Researcher: The target is acyl carrier protein from Thermotogae: MSTEEILEKVVEIVTEKLGVDAEEVTLDSDLTEDLGADSLDLVDLVMAFEDEFGVKVEDEDVENIATIGDIVDYISKELGVEED

The starting nanobody, numbered sequentially along its chain, is: QVQLVESGGGLVQPGGSLRLSCAASGFTLSDYEMTWVRQAPGKGPEWIAVIFRDRHALRTDSTKGRFTISRDNAKNTLYLQMTSLKPEDTALYYCAKSYGLTGSFAYRGPGTQVTVSS

Modeller: All structures and outcomes here are computed, not measured, and real binding may differ.

Researcher: The first trial changes binder glutamate 33 to threonine, arginine 59 to lysine and serine 98 to aspartate. Glu33 touches target Leu27 and Gly69 near Asp28 and Asp70, Arg59 pairs with Glu82 and Asp84, and Ser98 hydrogen-bonds to Asp28. How does the variant stack up against the start?

Modeller: Ahead on predicted binding, so it becomes the running best. Thr33 touches target Leu27, and Thr33 and Asp98 both hydrogen-bond through their backbones to Asp28. Lys59 loses the salt bridges. Relieving repulsion at 33 may outweigh adding it at 98, but no substitution is isolated.

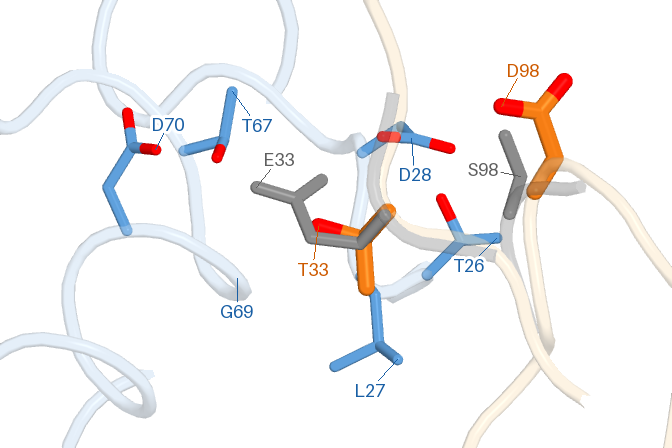
Binder glutamate 33 to threonine and serine 98 to aspartate near target Leu27 and Asp28, with old side chains gray, new ones orange and target residues blue. Each close-up shows one of several predicted models, with close polar atoms joined by dashes; some don't hold up in repeat predictions, and the text doesn't count them.

Researcher: Next come tyrosine 32 to asparagine, threonine 33 to tyrosine, aspartate 98 to tyrosine and leucine 101 to tryptophan. The first three contact target Asp28, and Leu101 touches Leu7 and Val11. Does this help, hurt or do neither?

Modeller: It hurts predicted binding greatly, leaving no reliable placement on the target. Three larger rings may crowd the interface.

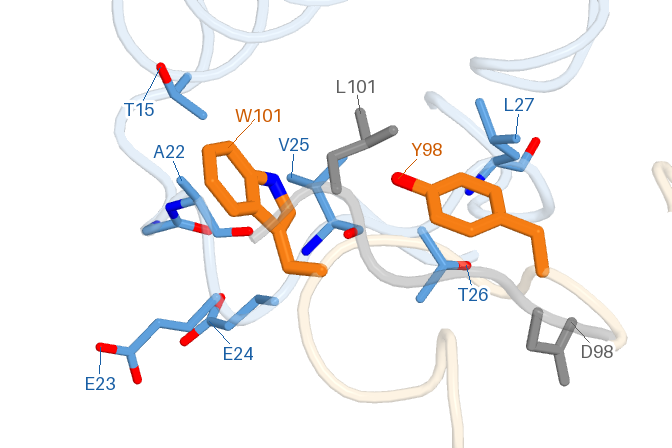
Leucine 101 to tryptophan and aspartate 98 to tyrosine, overlaid on the earlier pose near target Ala22 and Thr26.

Researcher: Take threonine 33 to leucine, histidine 56 to alanine and alanine 57 to arginine. Thr33 touches target Leu27, His56 hydrogen-bonds to Asp73, and Ala57 grazes Glu82. Would binding be worse or better?

Modeller: Much worse, by prediction, with no dependable pose. Extra bulk at 33 or losing the histidine's bond could contribute.

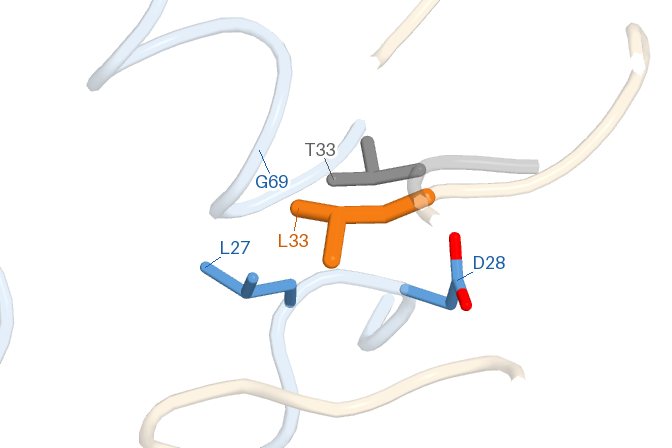
Threonine 33 to leucine, overlaid on the earlier pose near target Leu27 and Asp28.

Researcher: Consider aspartate 54 to lysine, histidine 56 to leucine and tyrosine 99 to phenylalanine. Asp54 pairs with target Lys77, His56 bonds to Asp73, and Tyr99 lies against Leu27, their backbones hydrogen-bonded. Is this a downgrade?

Modeller: Yes, a predicted downgrade. Lys54 bonds to target Asn64's backbone and Phe99 retains Leu27, but Leu56 finds no lasting partner. A looser hold by the binder's CDR2 loop may be responsible.

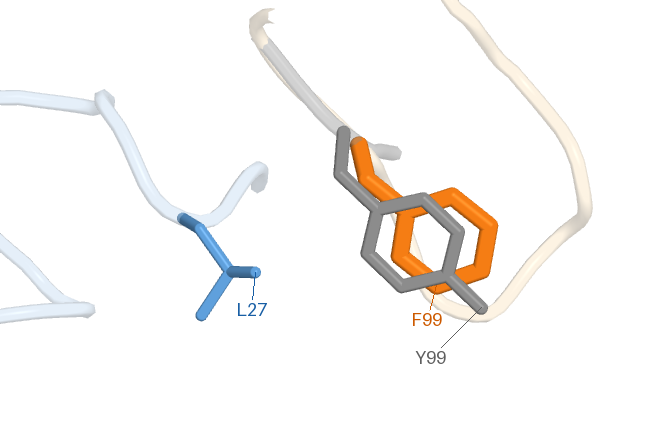
Tyrosine 99 to phenylalanine beside target Leu27.

Researcher: How does leucine 101 to proline alone compare with the running best? The leucine, in CDR3, rests on target Leu7 and Val11.

Modeller: It comes out ahead in the prediction and is kept. Pro101 touches target Val11, while binder Lys59 and Asp61 gain backbone hydrogen bonds to Thr3 and Glu4. Proline may steady the loop against this hydrophobic patch.

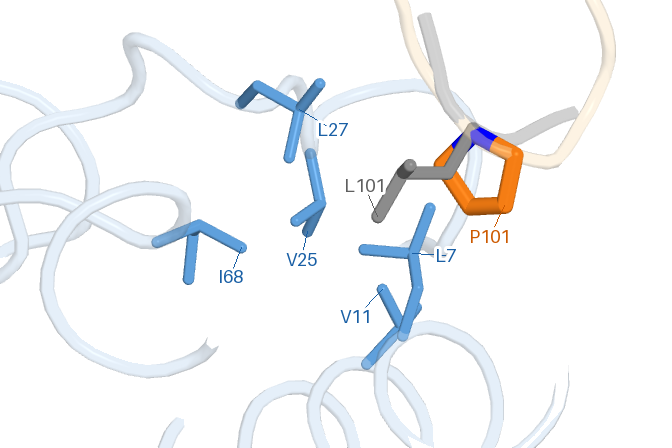
Leucine 101 to proline near target Leu7 and Val11.

Researcher: Rate aspartate 54 to lysine, arginine 55 to glycine, alanine 57 to isoleucine and threonine 102 to serine. Asp54 pairs with target Lys77 but sits near Asp73, Thr102 grazes Glu23, and the others lack steady contacts.

Modeller: The set helps predicted binding and is carried forward. Ile57 lies against target Glu83 with a hydrogen bond between their backbones, binder Lys59 gains a salt bridge to Glu83, and Ser102 touches Ala22. Securing the target's acidic tail and easing repulsion near Asp73 are plausible reasons.

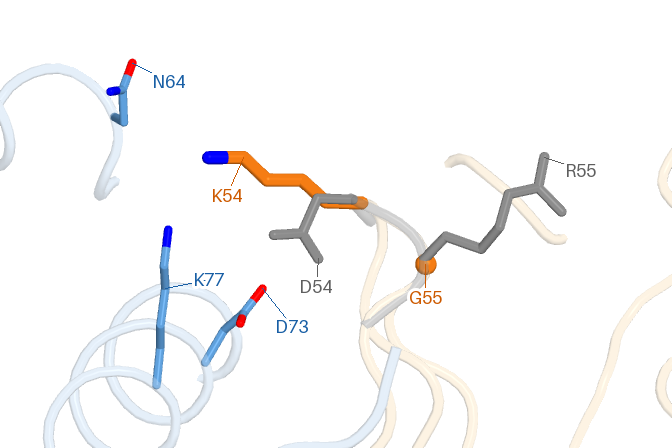
Aspartate 54 to lysine and arginine 55 to glycine near target Asn64, Asp73 and Lys77.

Researcher: Pro101 now touches target Leu7 and Val11. Would proline 101 to isoleucine make binding worse or better?

Modeller: Far worse, as modelled. Ile101 touches the same pair, so local contacts don't explain it. Elsewhere, binder Trp47 loses target Leu7 and Ile57 loses its backbone bond to Glu83, suggesting that the branched side chain shifts the binder's seating.

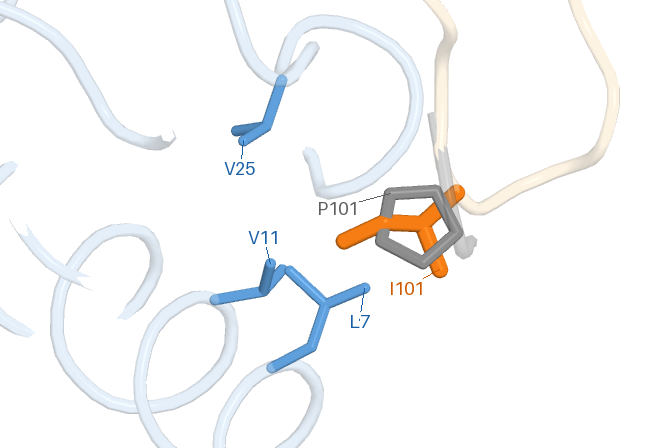
Proline 101 to isoleucine near target Leu7, Val11 and Val25.

Researcher: Next are phenylalanine 52 to lysine, arginine 53 to histidine and serine 104 to valine. Phe52 covers target Gly69, Val72, Asp73 and Glu82, Arg53 pairs with Asp70, and Ser104 touches Glu23. Should this count as a downgrade?

Modeller: Yes, a large predicted one, with no trustworthy pose. Giving up both aromatic packing and a salt bridge on one target helix is probably costly.

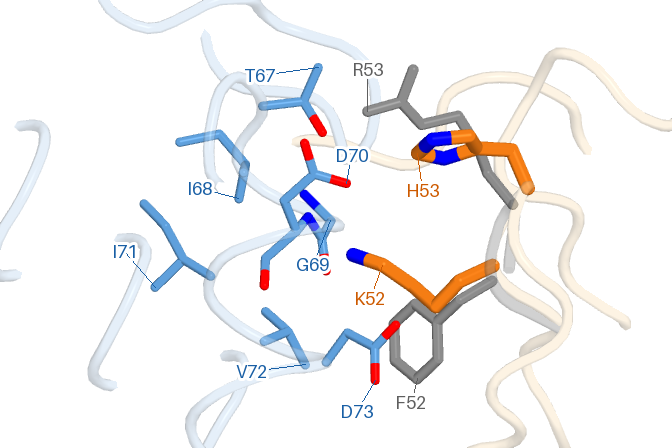
Phenylalanine 52 to lysine and arginine 53 to histidine, overlaid on the earlier pose near target Asp70 and Val72.

Researcher: Now take arginine 53 to tyrosine, isoleucine 57 to asparagine and tyrosine 99 to phenylalanine. The old residues hold target Asp70, Glu83 and Leu27, respectively. Where does this stand against the running best?

Modeller: Far behind on predicted binding, and its placement is uncertain. Tyrosine cannot replace arginine's charge, though any of the substitutions could contribute.

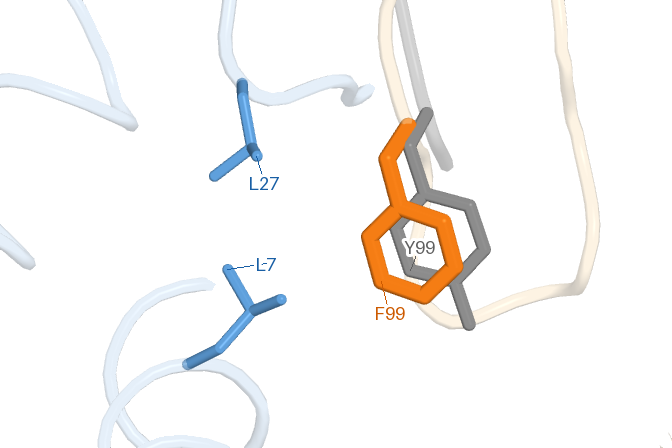
Tyrosine 99 to phenylalanine near target Leu7 and Leu27.

Researcher: Rate tyrosine 99 to phenylalanine by itself. Tyr99 has both packing and a backbone bond with target Leu27.

Modeller: It hurts predicted binding badly. Phe99 keeps both and adds target Leu7, but binder Trp47 loses Thr3 and Leu7, and Tyr32 loses Asp28. Only the hydroxyl is removed, so it appears to matter, although no direct contact shows why.

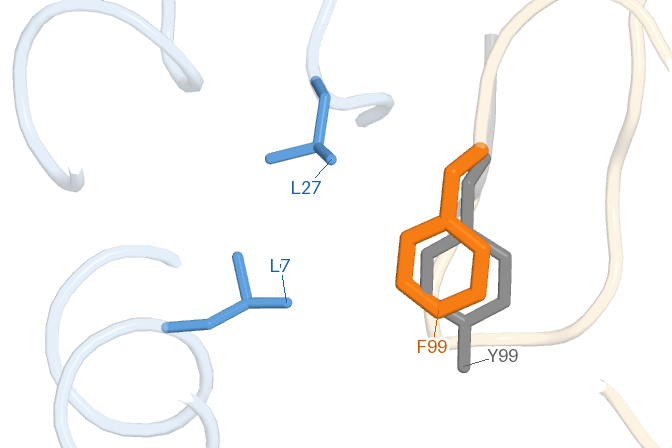
Tyrosine 99 to phenylalanine beside target Leu7 and Leu27.

Researcher: Would threonine 33 to arginine, arginine 53 to lysine and glycine 100 to leucine make binding worse or better? Thr33 contacts target Leu27 and Asp28, Arg53 pairs with Asp70, and Gly100 skims Val25 and Thr26.

Modeller: Much worse is the prediction, with no clear docking position. Positive charge might seem suited to this acidic surface, but positions 33 and 100 may lack room.

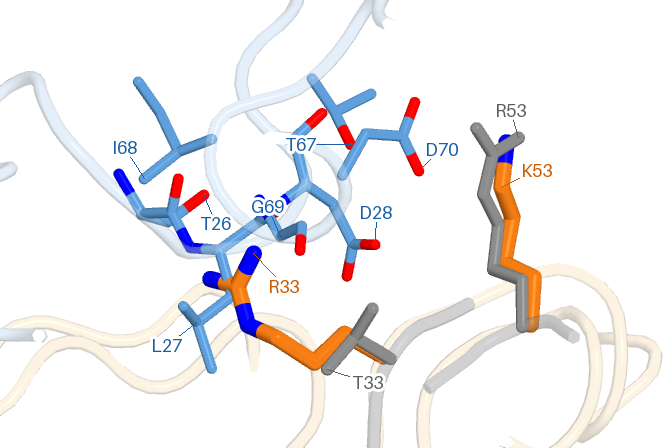
Threonine 33 to arginine and arginine 53 to lysine, overlaid on the earlier pose near target Asp28 and Asp70.

Researcher: Consider phenylalanine 52 to leucine, histidine 56 to leucine and tyrosine 99 to phenylalanine. Phe52 and His56 both touch target Asp73 and Glu82, while Tyr99 holds Leu27. Is this a downgrade?

Modeller: Yes, as computed. Leu52 touches target Leu27 and Gly69, and Leu56 lies along Val72, Asp73, Ser76 and Glu82 without histidine's hydrogen bond. Phe99 again reaches Leu7 as binder Trp47 loses it. Since Phe99 alone does more harm, the leucines cannot clearly be blamed.

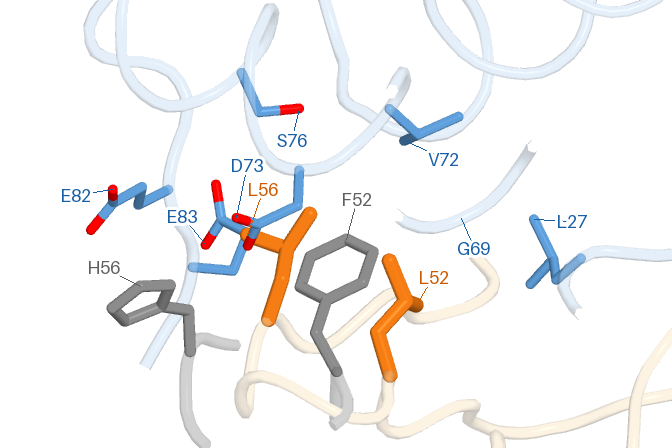
Histidine 56 to leucine and phenylalanine 52 to leucine near target Gly69, Val72 and Asp73.

Researcher: How do phenylalanine 52 to leucine, aspartate 98 to glutamate and tyrosine 99 to asparagine stack up? Phe52 covers the target helix around Val72, Asp98 contacts Thr26 and Asp28, and Tyr99 holds Leu27.

Modeller: Far behind the running best in the prediction, without a reliable pose. Removing two aromatic rings may sacrifice too much packing.

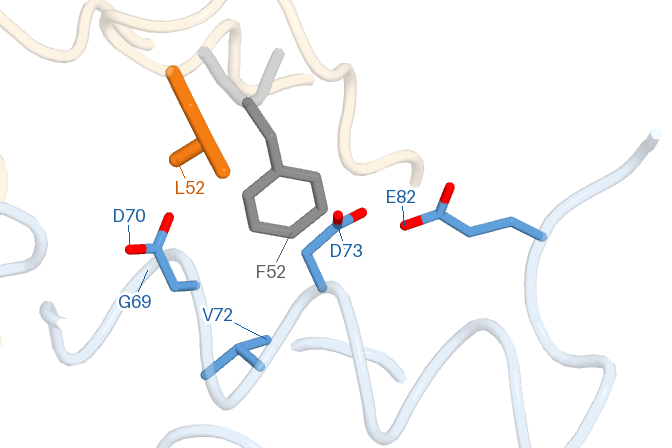
Phenylalanine 52 to leucine near target Gly69, Val72 and Asp73.

Researcher: Rate lysine 59 to arginine, serine 104 to asparagine and alanine 106 to proline. Lys59 bonds to target Thr3 and Glu83, Ser104 touches Glu23, and Ala106 has no steady partner.

Modeller: The set hurts predicted binding. Arg59 bonds to target Glu83's backbone and pairs with Asp84, Asn104 only brushes Glu23, and Pro106 remains unengaged. Binder Arg53 trades Asp70 for Asp28 and Phe52 loses Val72, so the hold on that helix may suffer.

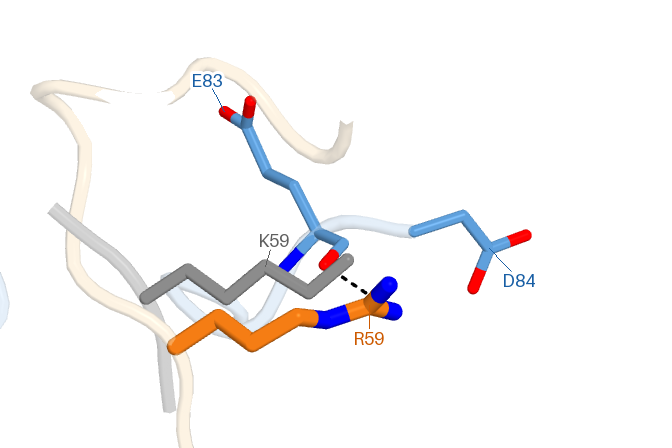
Lysine 59 to arginine near target Glu83 and Asp84.

Researcher: Take aspartate 98 to asparagine, proline 101 to leucine and serine 104 to asparagine. Asp98 contacts target Thr26 and the similarly charged Asp28, Pro101 touches Leu7 and Val11, and Ser104 touches Glu23. Would binding be worse or better?

Modeller: Better, by prediction, and this becomes the running best. Asn98 adds a hydrogen bond to target Asp28, Leu101 adds contact with Glu8, and Asn104 bonds to Glu23's backbone. Replacing repulsion with a hydrogen bond at 98 is a plausible reason, especially as leucine earlier trails proline, but the effects aren't separated.

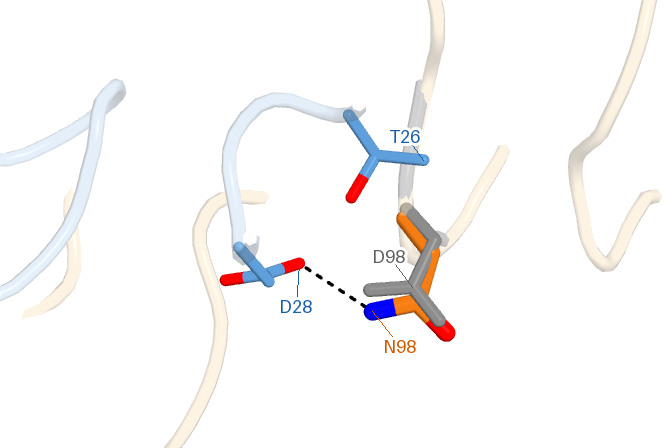
Aspartate 98 to asparagine near target Thr26 and Asp28.

Researcher: Next are threonine 35 to aspartate, glycine 55 to glutamate and lysine 59 to tyrosine. Thr35 grazes target Leu27, Gly55 grazes Asp84, and Lys59 bonds to Thr3 and Glu83. Should we call this a downgrade?

Modeller: Yes, a severe predicted one, with no dependable placement. Adding two acids and removing a lysine probably makes this acidic target repel the binder.

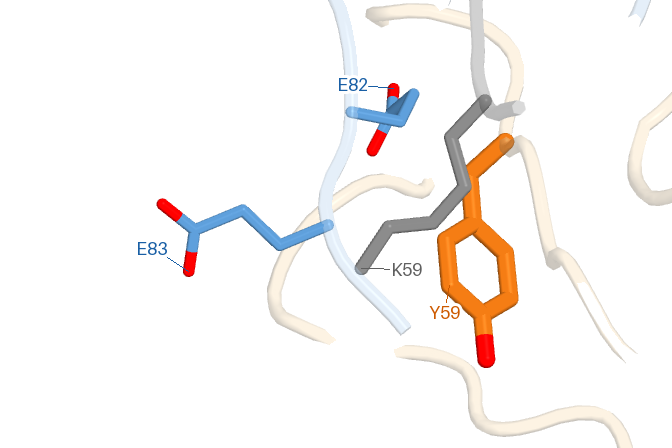
Lysine 59 to tyrosine near target Glu82 and Glu83.

Researcher: Consider threonine 33 to lysine, phenylalanine 52 to leucine, histidine 56 to tyrosine and tyrosine 99 to glutamine. Thr33 and Tyr99 touch target Leu27, while Phe52 and His56 share Asp73 and Glu82. How does this compare with the running best?

Modeller: Far behind on expected binding, with a pose too uncertain to read. Packing on the target's loop and helix may be disturbed together.

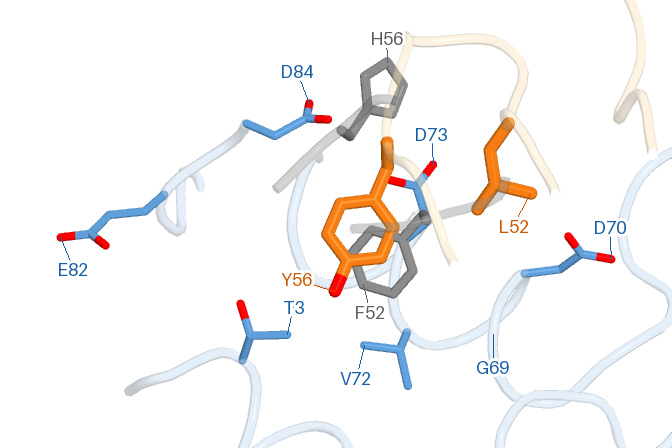
Histidine 56 to tyrosine and phenylalanine 52 to leucine near target Val72, Asp73 and Glu82.

Researcher: Rate tyrosine 32 to phenylalanine, threonine 35 to glutamate, valine 50 to isoleucine and tyrosine 99 to phenylalanine. Tyr32 touches target Asp28, Tyr99 holds Leu27, and Thr35 and Val50 just reach Leu27.

Modeller: The set hurts predicted binding greatly, and no convincing pose emerges. Phe99 is already unfavorable alone, and a charge beside hydrophobic Leu27 may add to the cost.

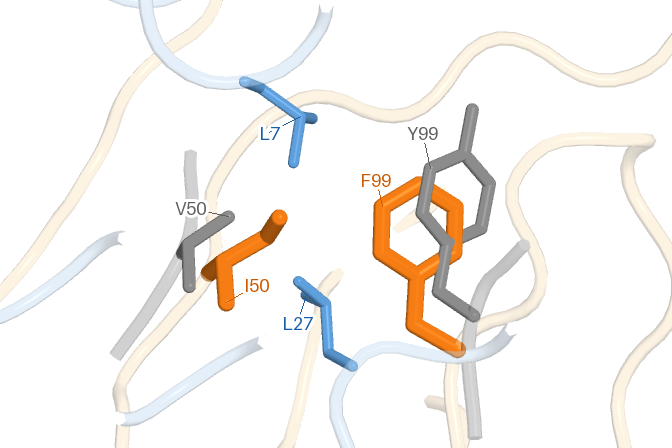
Tyrosine 99 to phenylalanine and valine 50 to isoleucine near target Leu7 and Leu27.

Researcher: Which design is best overall?

Modeller: The one that introduces Asn98 alongside Leu101 and Asn104. Its interface is confidently modelled, and its predicted binding is far better than the start's: QVQLVESGGGLVQPGGSLRLSCAASGFTLSDYTMTWVRQAPGKGPEWIAVIFRKGHILKTDSTKGRFTISRDNAKNTLYLQMTSLKPEDTALYYCAKNYGLSGNFAYRGPGTQVTVSS

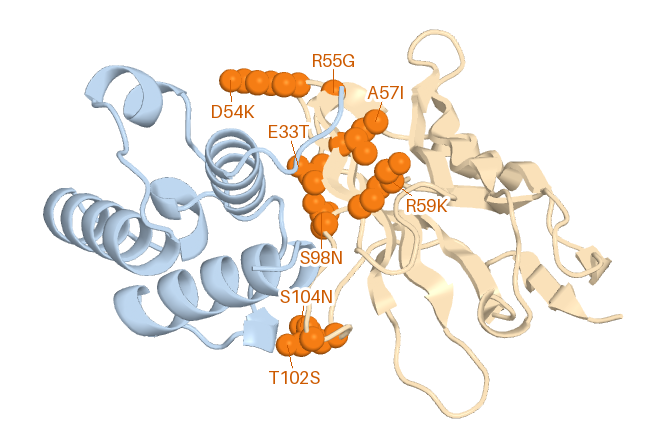
The final complex, with the target pale blue, the binder pale orange and side chains that differ from the start as orange spheres.

Researcher: What does this target want from a binder?

Modeller: Around target Leu27 and Asp28, the predictions favor small, neutral Thr33, an uncharged hydrogen-bonding Asn98, and Tyr99 with its hydroxyl. Along the helix from Gly69 to Asp73, they favor aromatic Phe52, positive Arg53 and hydrogen-bonding His56. Binder Ile57 and Lys59 hold the tail at Glu83, and Asn104 bonds to Glu23. The target's first helix takes binder Trp47 and either leucine or proline at 101.

The clearest things to avoid are phenylalanine at 99 and isoleucine at 101, each unfavorable alone. Less certainly, because the substitutions come in groups, the predictions disfavor bulk at 33, added acids at 35 and 55, and loss of the ring at 52 or the arginine at 53.